A phenylalanine set among charged neighbours on a helix is the landmark of this site on UPF0102 protein FP2501, from Flavobacterium psychrophilum. The binder is a nanobody (VHH).

Target sequence: MAEHNDLGKFGEDLSVEFLQKKGYSILETNWTFQKAEIDIIAQKENILVIVEVKTRSSIDFGSPQDFVKPAKIQLLVKAVNEYVISNDLDLEIRFDIIAVYKERKEFKIEHFEDAFYHF

Starting design: QWQLVESGGGLVQAGGSLRLSCTASGFIFVRVIMGWYRQTAGNEREWVALILSSGMANYADSVKGRFTISRDNAKNTVYLQMNSLKPEDTAVYYCTAYPLNVELGIISTYWGQGTPVTVSS

The predicted pose of the binder on its target:
């Protein structure tokens, strides 16, 4: 049980390094509001980027939207709204997914920008 | 070619401290994630700590509050300060490096040869 939690932290740390090297500023990690936990809150230019990190070893992968269920998206939107209001932010909001794949001696990271479509 | 050389392991009494070192060569150290794993007899290697190129550090729950990872970029060295050691910390400790190719989205994993740590009661 502790080892599975540690794997999630590891994938998140790889994702933070990846984002920083792509020029993102990391504002929060594991930020929580009520029932929602946002894995990473980042910023690049005038865009607040909400990132969900997924490990392939736990998911049978298809399109990016298949990584996050609609109920989860609604929770994330609520949490982001609170974060924006509480910090008085005037930024555009984008939801991204980072998928981390473990293969023997390598990890592969795929970054899906603007991965959630919300009406 | 990447080389990671660990040192500082040994025998210590429970409640004691050790400081592990890992010197890296063959890459640009300041741009690389560094970490530590350990392996107890008969078990798989388990993650202990990670330090990003920015200096941000994270730890396994089992060592949080007792272990501290740090890096000295001028010496291409990562450290693991281990305090309040327990017999269950007995393991071979491995230094790891994770160079990242941002364009390909690939993170490679490199391992040192390991340094044994024994904590006696």
């Amino acid at each position: 049980m502790a080892e599975h939690n540690d794997l999630g932290k590891f994938g998140e740390d790889l994702s933070v390094e990846f984002l920083q090297k792509k020029g993102y500023s990391i504002l929060e990690t594991n930020w929580t509001f009520q029932k929602a936990e946002i894995d990473i809150i980042a910023q690049k230019e005038n865009i607040l980027v909400i990132v969900e990190v997924k490990t392939r070893s736990s998911i049978d992968f298809g399109s990016p939207q298949d990584f996050v269920k609609p109920a989860k998206i609604q929770l994330l939107v609520k949490a982001v709204n609170e974060y924006v209001i509480s910090n008085d932010l005037d930024l555009e909001i984008r939801f991204d997914i980072i998928a981390v794949y473990k293969e023997r001696k390598e990890f592969k990271i795929e970054h899906f920008e603007d991965a959630f479509y919300h009406f | 070619q990447w080389q990671l050389v660990e040192s500082g392991g040994g025998l210590v009494q429970a409640g004691g401290s050790l400081r592990l070192s890992c010197t890296a060569s063959g890459f640009i150290f300041v741009r690389v994630i560094m970490g530590w794993y350990r392996q107890t007899a008969g078990n798989e290697r388990e993650w202990v700590a990670l330090i990003l190129s920015s200096g941000m550090a994270n730890y396994a729950d089992s060592v949080k509050g007792r272990f501290t990872i740090s890096r000295d970029n001028a010496k291409n060295t990562v450290y693991l300060q281990m305090n309040s050691l327990k017999p269950e910390d007995t393991a071979v400790y491995y230094c790891t490096a994770y160079p990242l190719n941002v364009e390909l989205g690939i993170i490679s994993t490199y391992w040192g040869q390991g340094t044994p740590v024994t904590v006696s009661s």

Residues are numbered sequentially along each chain, not by an antibody scheme. The landmark is target F10, and its helix also presents K9, D13, L14, V16, E17, F18, Q20, K21 and K22. All three binder loops, CDR1, CDR2 and CDR3, meet this helix, and CDR3 also pairs with the target strand from E106 to I109.

Nothing here is measured in a lab: every structure and outcome is a computed prediction. Each variant is made from the incumbent, the best design so far, and compared with it.

What follows from L to N at position 52 with S to I at position 54? In CDR2, L52 rests against target D13 and V16, while S54 grazes target E17 and Q20.

Result: Predicted binding is far weaker, and the start remains the incumbent. No reliable pose emerges. Losing the leucine's nonpolar contact may matter, but either swap could be responsible.

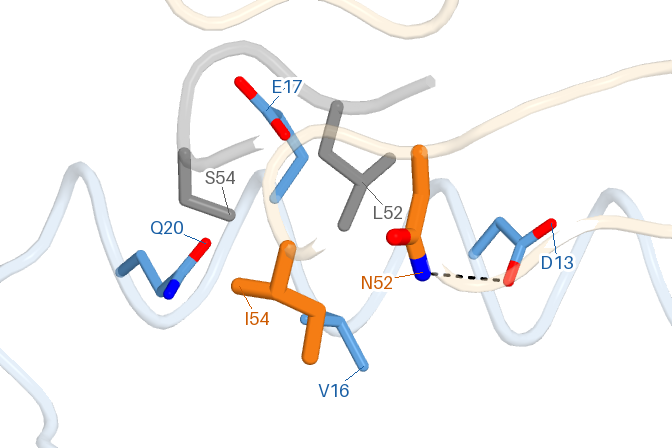
Swaps L to N at 52 and S to I at 54, with old side chains gray, new ones orange and target D13, V16, E17 and Q20 blue. Here and below, any dashes link polar atoms that lie close in one sampled model; the text goes by what most predictions agree on, which may be fewer bonds.

How does I to F at position 107 fare? This CDR3 isoleucine touches target L14, F107 and I109, and its backbone hydrogen-bonds to that of target F107.

Result: The variant is predicted to bind better and becomes the incumbent. The phenylalanine keeps the backbone bond and lies against target L14, E17, F18 and I109. The larger ring probably fills the space between helix and strand more fully.

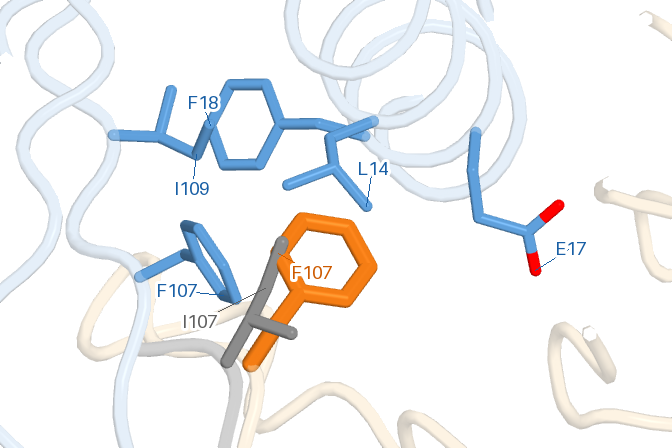
I to F at 107, with target L14, E17, F18, F107 and I109.

What does L to F at position 50 do? The CDR2 leucine contacts target F10 and D13.

Result: Predicted affinity falls, so the leucine stays. The ring meets target F10 but not D13, and binder N58 also stops packing against D13. A rigid ring may fit poorly between these neighbours.

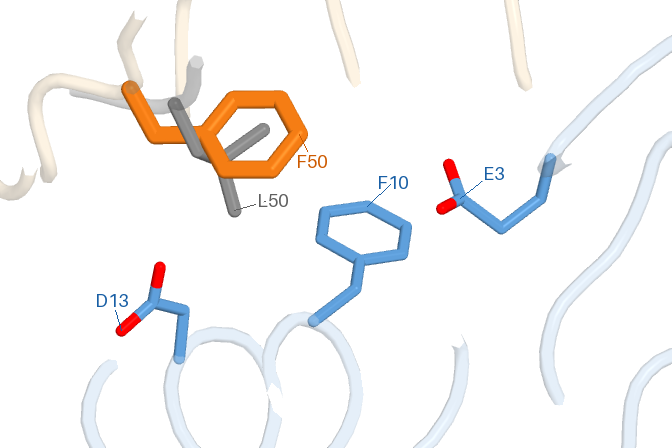
L to F at 50, with target F10 and D13.

What about L to G at position 50 with I to Y at position 106? Binder L50 spans target F10 and D13, and I106 in CDR3 leans on target E106.

Result: The pair is expected to hurt greatly and is dropped. Glycine makes no lasting contact, while the tyrosine touches target E106 and K108. A gap left over the helix is a plausible cause, although the swaps are not tested separately.

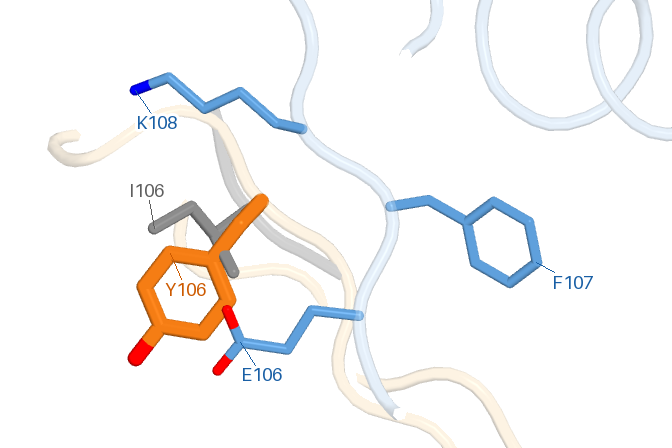
I to Y at 106, with target E106, F107 and K108.

How do S to Y at position 53 and N to Y at position 58 affect CDR2? Binder S53 hydrogen-bonds to target E17 and K21, and N58 both touches and hydrogen-bonds to target D13.

Result: This variant is predicted to bind far worse, and the incumbent stands. The binder cannot be placed with confidence. Two bulky rings may disrupt an area suited to short polar side chains.

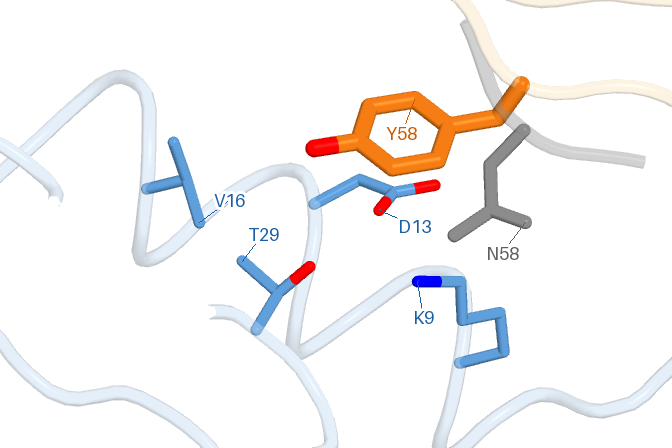
N to Y at 58, with target K9, D13 and V16.

What happens with I to N at position 33 and F to T at position 107? In CDR1, I33 covers target L14 and E17. Binder F107 touches both, along with target F18 and I109.

Result: Predicted affinity falls sharply, and neither swap is kept. There is no dependable pose to inspect, but both swaps plausibly strip nonpolar cover from target L14.

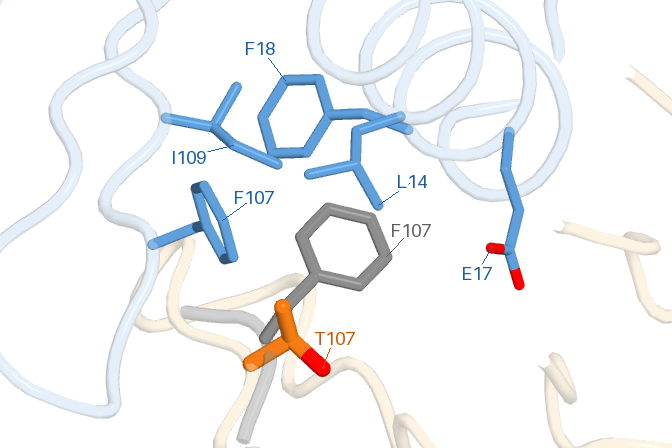
F to T at 107, with target L14, E17, F18 and I109.

What comes of V to S at position 30 with Y to H at position 98? V30 in CDR1 has no consistent target contact, and Y98 in CDR3 sits against target F10.

Result: Predicted binding is stronger, and both swaps enter the incumbent. H98 still meets target F10, S30 makes no regular contact, and the backbone of binder Y59 gains a hydrogen bond to target K9. The smaller ring may let the binder settle differently, but the contacts do not show which swap matters.

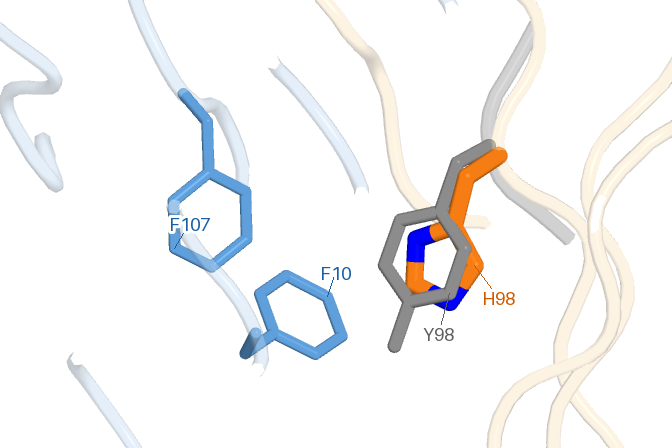
Y to H at 98, with target F10 and F107.

How does S to N at position 54 fare alongside F to Y at position 107? Binder S54 only brushes target Q20, while binder F107 nestles among target L14, E17, F18 and I109.

Result: Predicted binding is about the same, so the incumbent stays. N54 hydrogen-bonds to target Q20, and Y107 to the backbone of target L14 and F18. Such bonds may only repay the cost of taking polar groups out of water.

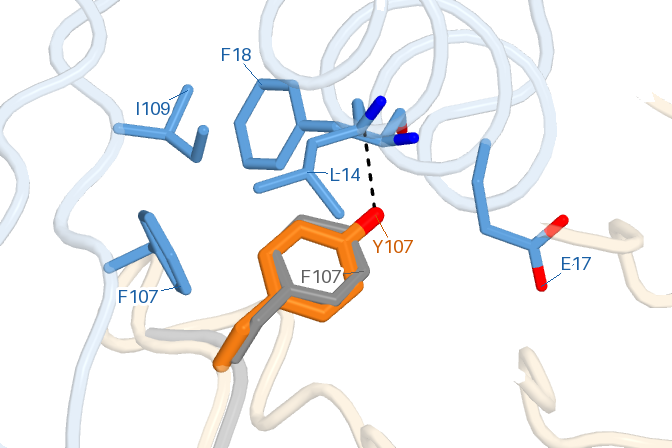
F to Y at 107, with target L14, E17, F18 and I109.

What does F to Y at position 107 do alone? The phenylalanine contacts target L14, E17, F18 and I109 and pairs with the backbone of target F107.

Result: Predicted affinity hardly moves, and phenylalanine is retained. Tyrosine again bonds to the helix backbone, while preserving the strand pairing and most of the packing. The aromatic ring seems to matter more than the hydroxyl.

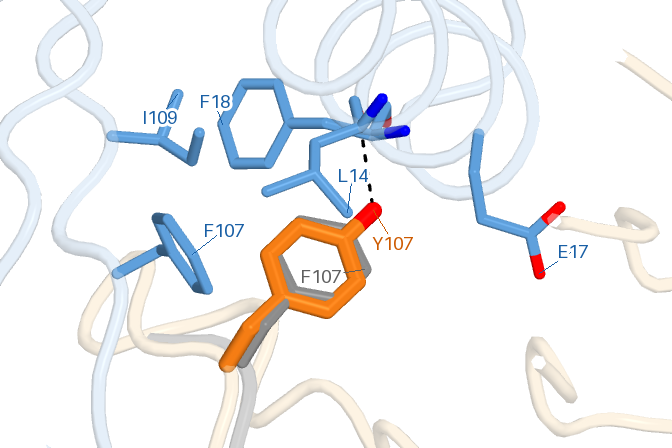
F to Y at 107, with target L14, F18, F107 and I109.

And S to G at position 54? The serine makes only glancing contact with target Q20.

Result: The swap is expected to make little difference and is not carried forward. Glycine has no persistent contact, suggesting that the serine contributes little here.

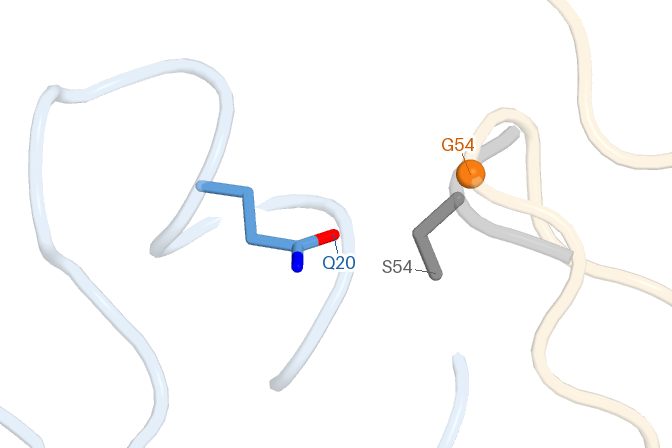
S to G at 54, with target Q20.

What follows from V to S at position 32 with G to W at position 105? V32 in CDR1 has no stable target contact, and G105 in CDR3 forms a backbone hydrogen bond with target I109.

Result: Predicted affinity rises, making this the incumbent. W105 keeps the backbone bond and lies across target F18, K21 and K22, while S32 remains without a partner. Elsewhere, binder S54 gains a hydrogen bond to target Q20, and binder Y59 loses its bond to target K9. The broad indole plausibly suits the phenyl ring and the lysines' carbon chains, though no variant isolates its effect.

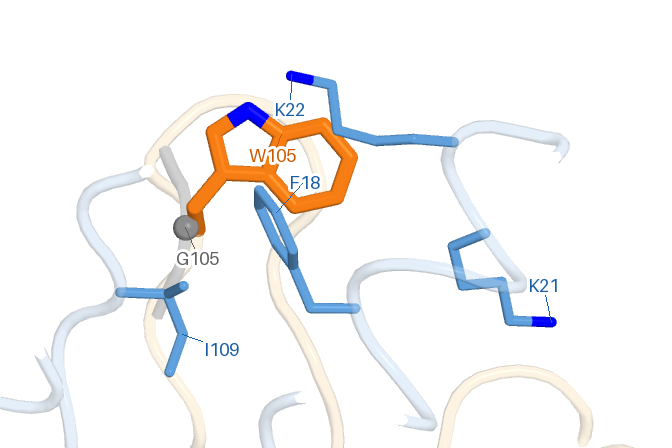
G to W at 105, with target F18, K21, K22 and I109.

How do I to Y at position 33 and T to V at position 109 fare? Binder I33 touches target L14 and E17. T109 in CDR3 rests on target K105 and hydrogen-bonds to its backbone through both main chain and side chain.

Result: Predicted binding is much weaker, and the incumbent is unchanged. No trustworthy pose is found. Tyrosine may crowd the helix, and valine lacks the threonine's bonding hydroxyl, so either could contribute.

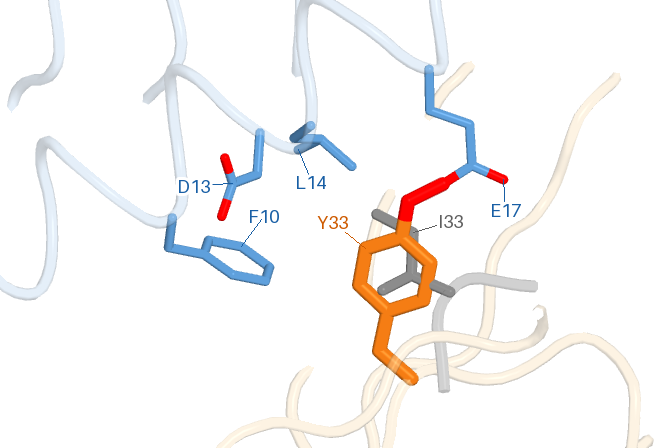
I to Y at 33, with target F10, D13, L14 and E17.

What about F to S at position 107 with S to F at position 108? Binder F107 now contacts target L14, E17 and I109, and its neighbour S108 skims target K105 and E106.

Result: The variant is predicted to bind far worse and is set aside. S107 keeps its backbone bond but packs only against target L14, F108 meets target E106, and binder T109 loses part of its hold on target K105. A ring one position along apparently cannot replace the one between helix and strand, perhaps because adjacent side chains in a strand face opposite ways.

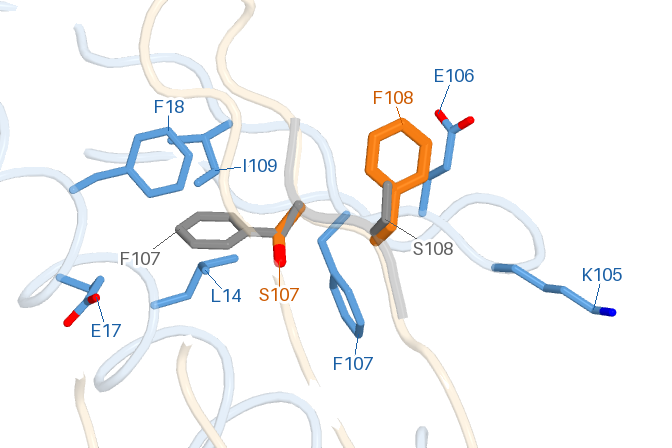
F to S at 107 and S to F at 108, with target L14, E17, K105, E106 and I109.

What happens with N to Y at position 58 and I to E at position 106? Binder N58 hydrogen-bonds to target D13, and I106 lies against target E106 and K108.

Result: Predicted affinity falls steeply, so the incumbent holds. The pose shifts: Y58 touches target K9, F10 and D13 and still bonds to D13, but binder I33 leaves target L14 and E17. The new glutamate finds no steady partner, possibly because target E106 repels it. Either swap may be displacing the binder.

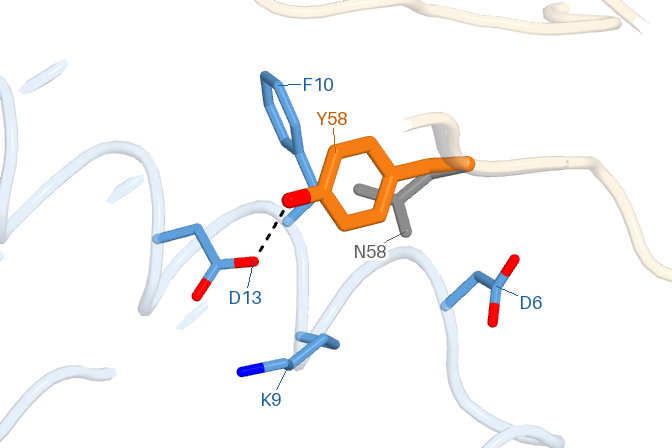
N to Y at 58, with the old binder laid onto the new pose beside target D6, K9, F10 and D13.

What comes of H to I at position 98 with S to R at position 108? Binder H98 meets target F10, and S108 lightly touches target K105 and E106.

Result: Together they are expected to hurt severely, and both are discarded. The pose is too uncertain to explain why. Target F10 may prefer a ring as its partner, or arginine may sit poorly near target K105.

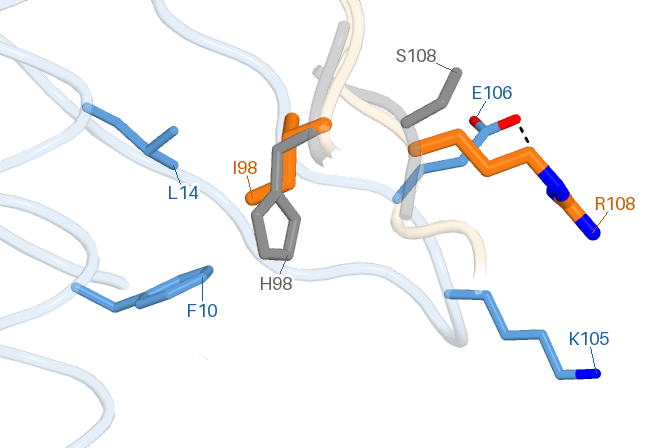
H to I at 98 and S to R at 108, with target F10, L14, K105 and E106.

What does L to R at position 50 do? The leucine rests on target F10 and D13.

Result: Predicted binding is essentially unchanged, and leucine remains. Arginine touches both target residues and adds a salt bridge to D13. Its flexible stem probably stands in for leucine, while the cost of burying charge may offset the bridge.

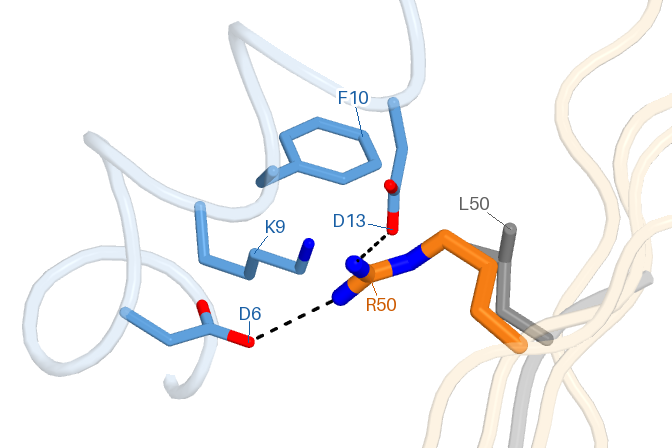
L to R at 50, with target D6, K9, F10 and D13.

The best design overall carries V to S at positions 30 and 32, Y to H at position 98, G to W at position 105 and I to F at position 107. It is predicted to bind far better than the start, and its interface is modelled with confidence.

Final design: QWQLVESGGGLVQAGGSLRLSCTASGFIFSRSIMGWYRQTAGNEREWVALILSSGMANYADSVKGRFTISRDNAKNTVYLQMNSLKPEDTAVYYCTAHPLNVELWIFSTYWGQGTPVTVSS

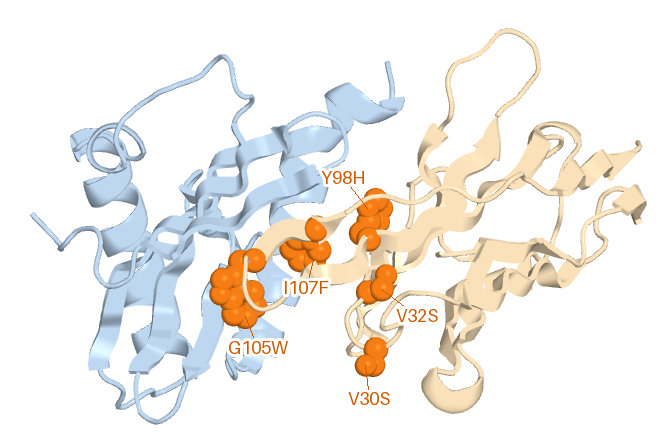
The whole final complex, with the target pale blue, the binder pale orange and side chains that differ from the start as orange spheres.

Against this target, the predictions favor a CDR3 whose backbone at positions 105, 107 and 109 pairs with target I109, F107 and K105. The clearest preference is an aromatic ring, F or Y, at position 107 between helix and strand. Tryptophan at 105, over target F18, K21 and K22, and histidine at 98, against target F10, also appear favorable, though each arrives with a second swap.

Along the helix, the favored design keeps aliphatic side chains at binder positions 33 and 52, and small hydrogen-bonding ones at 53 and 58 for target E17 and D13. Position 50 does best with a chain that reaches both target F10 and D13, as L and R do, while 54 tolerates S, G or N.

The predictions argue against phenylalanine at 50. Less directly, paired swaps warn against shrinking 50 or 107, placing tyrosine at 33, 53 or 58, and setting an acid at 106. An added hydrogen bond or salt bridge need not raise predicted affinity, and well-fitted packing seems to count for more.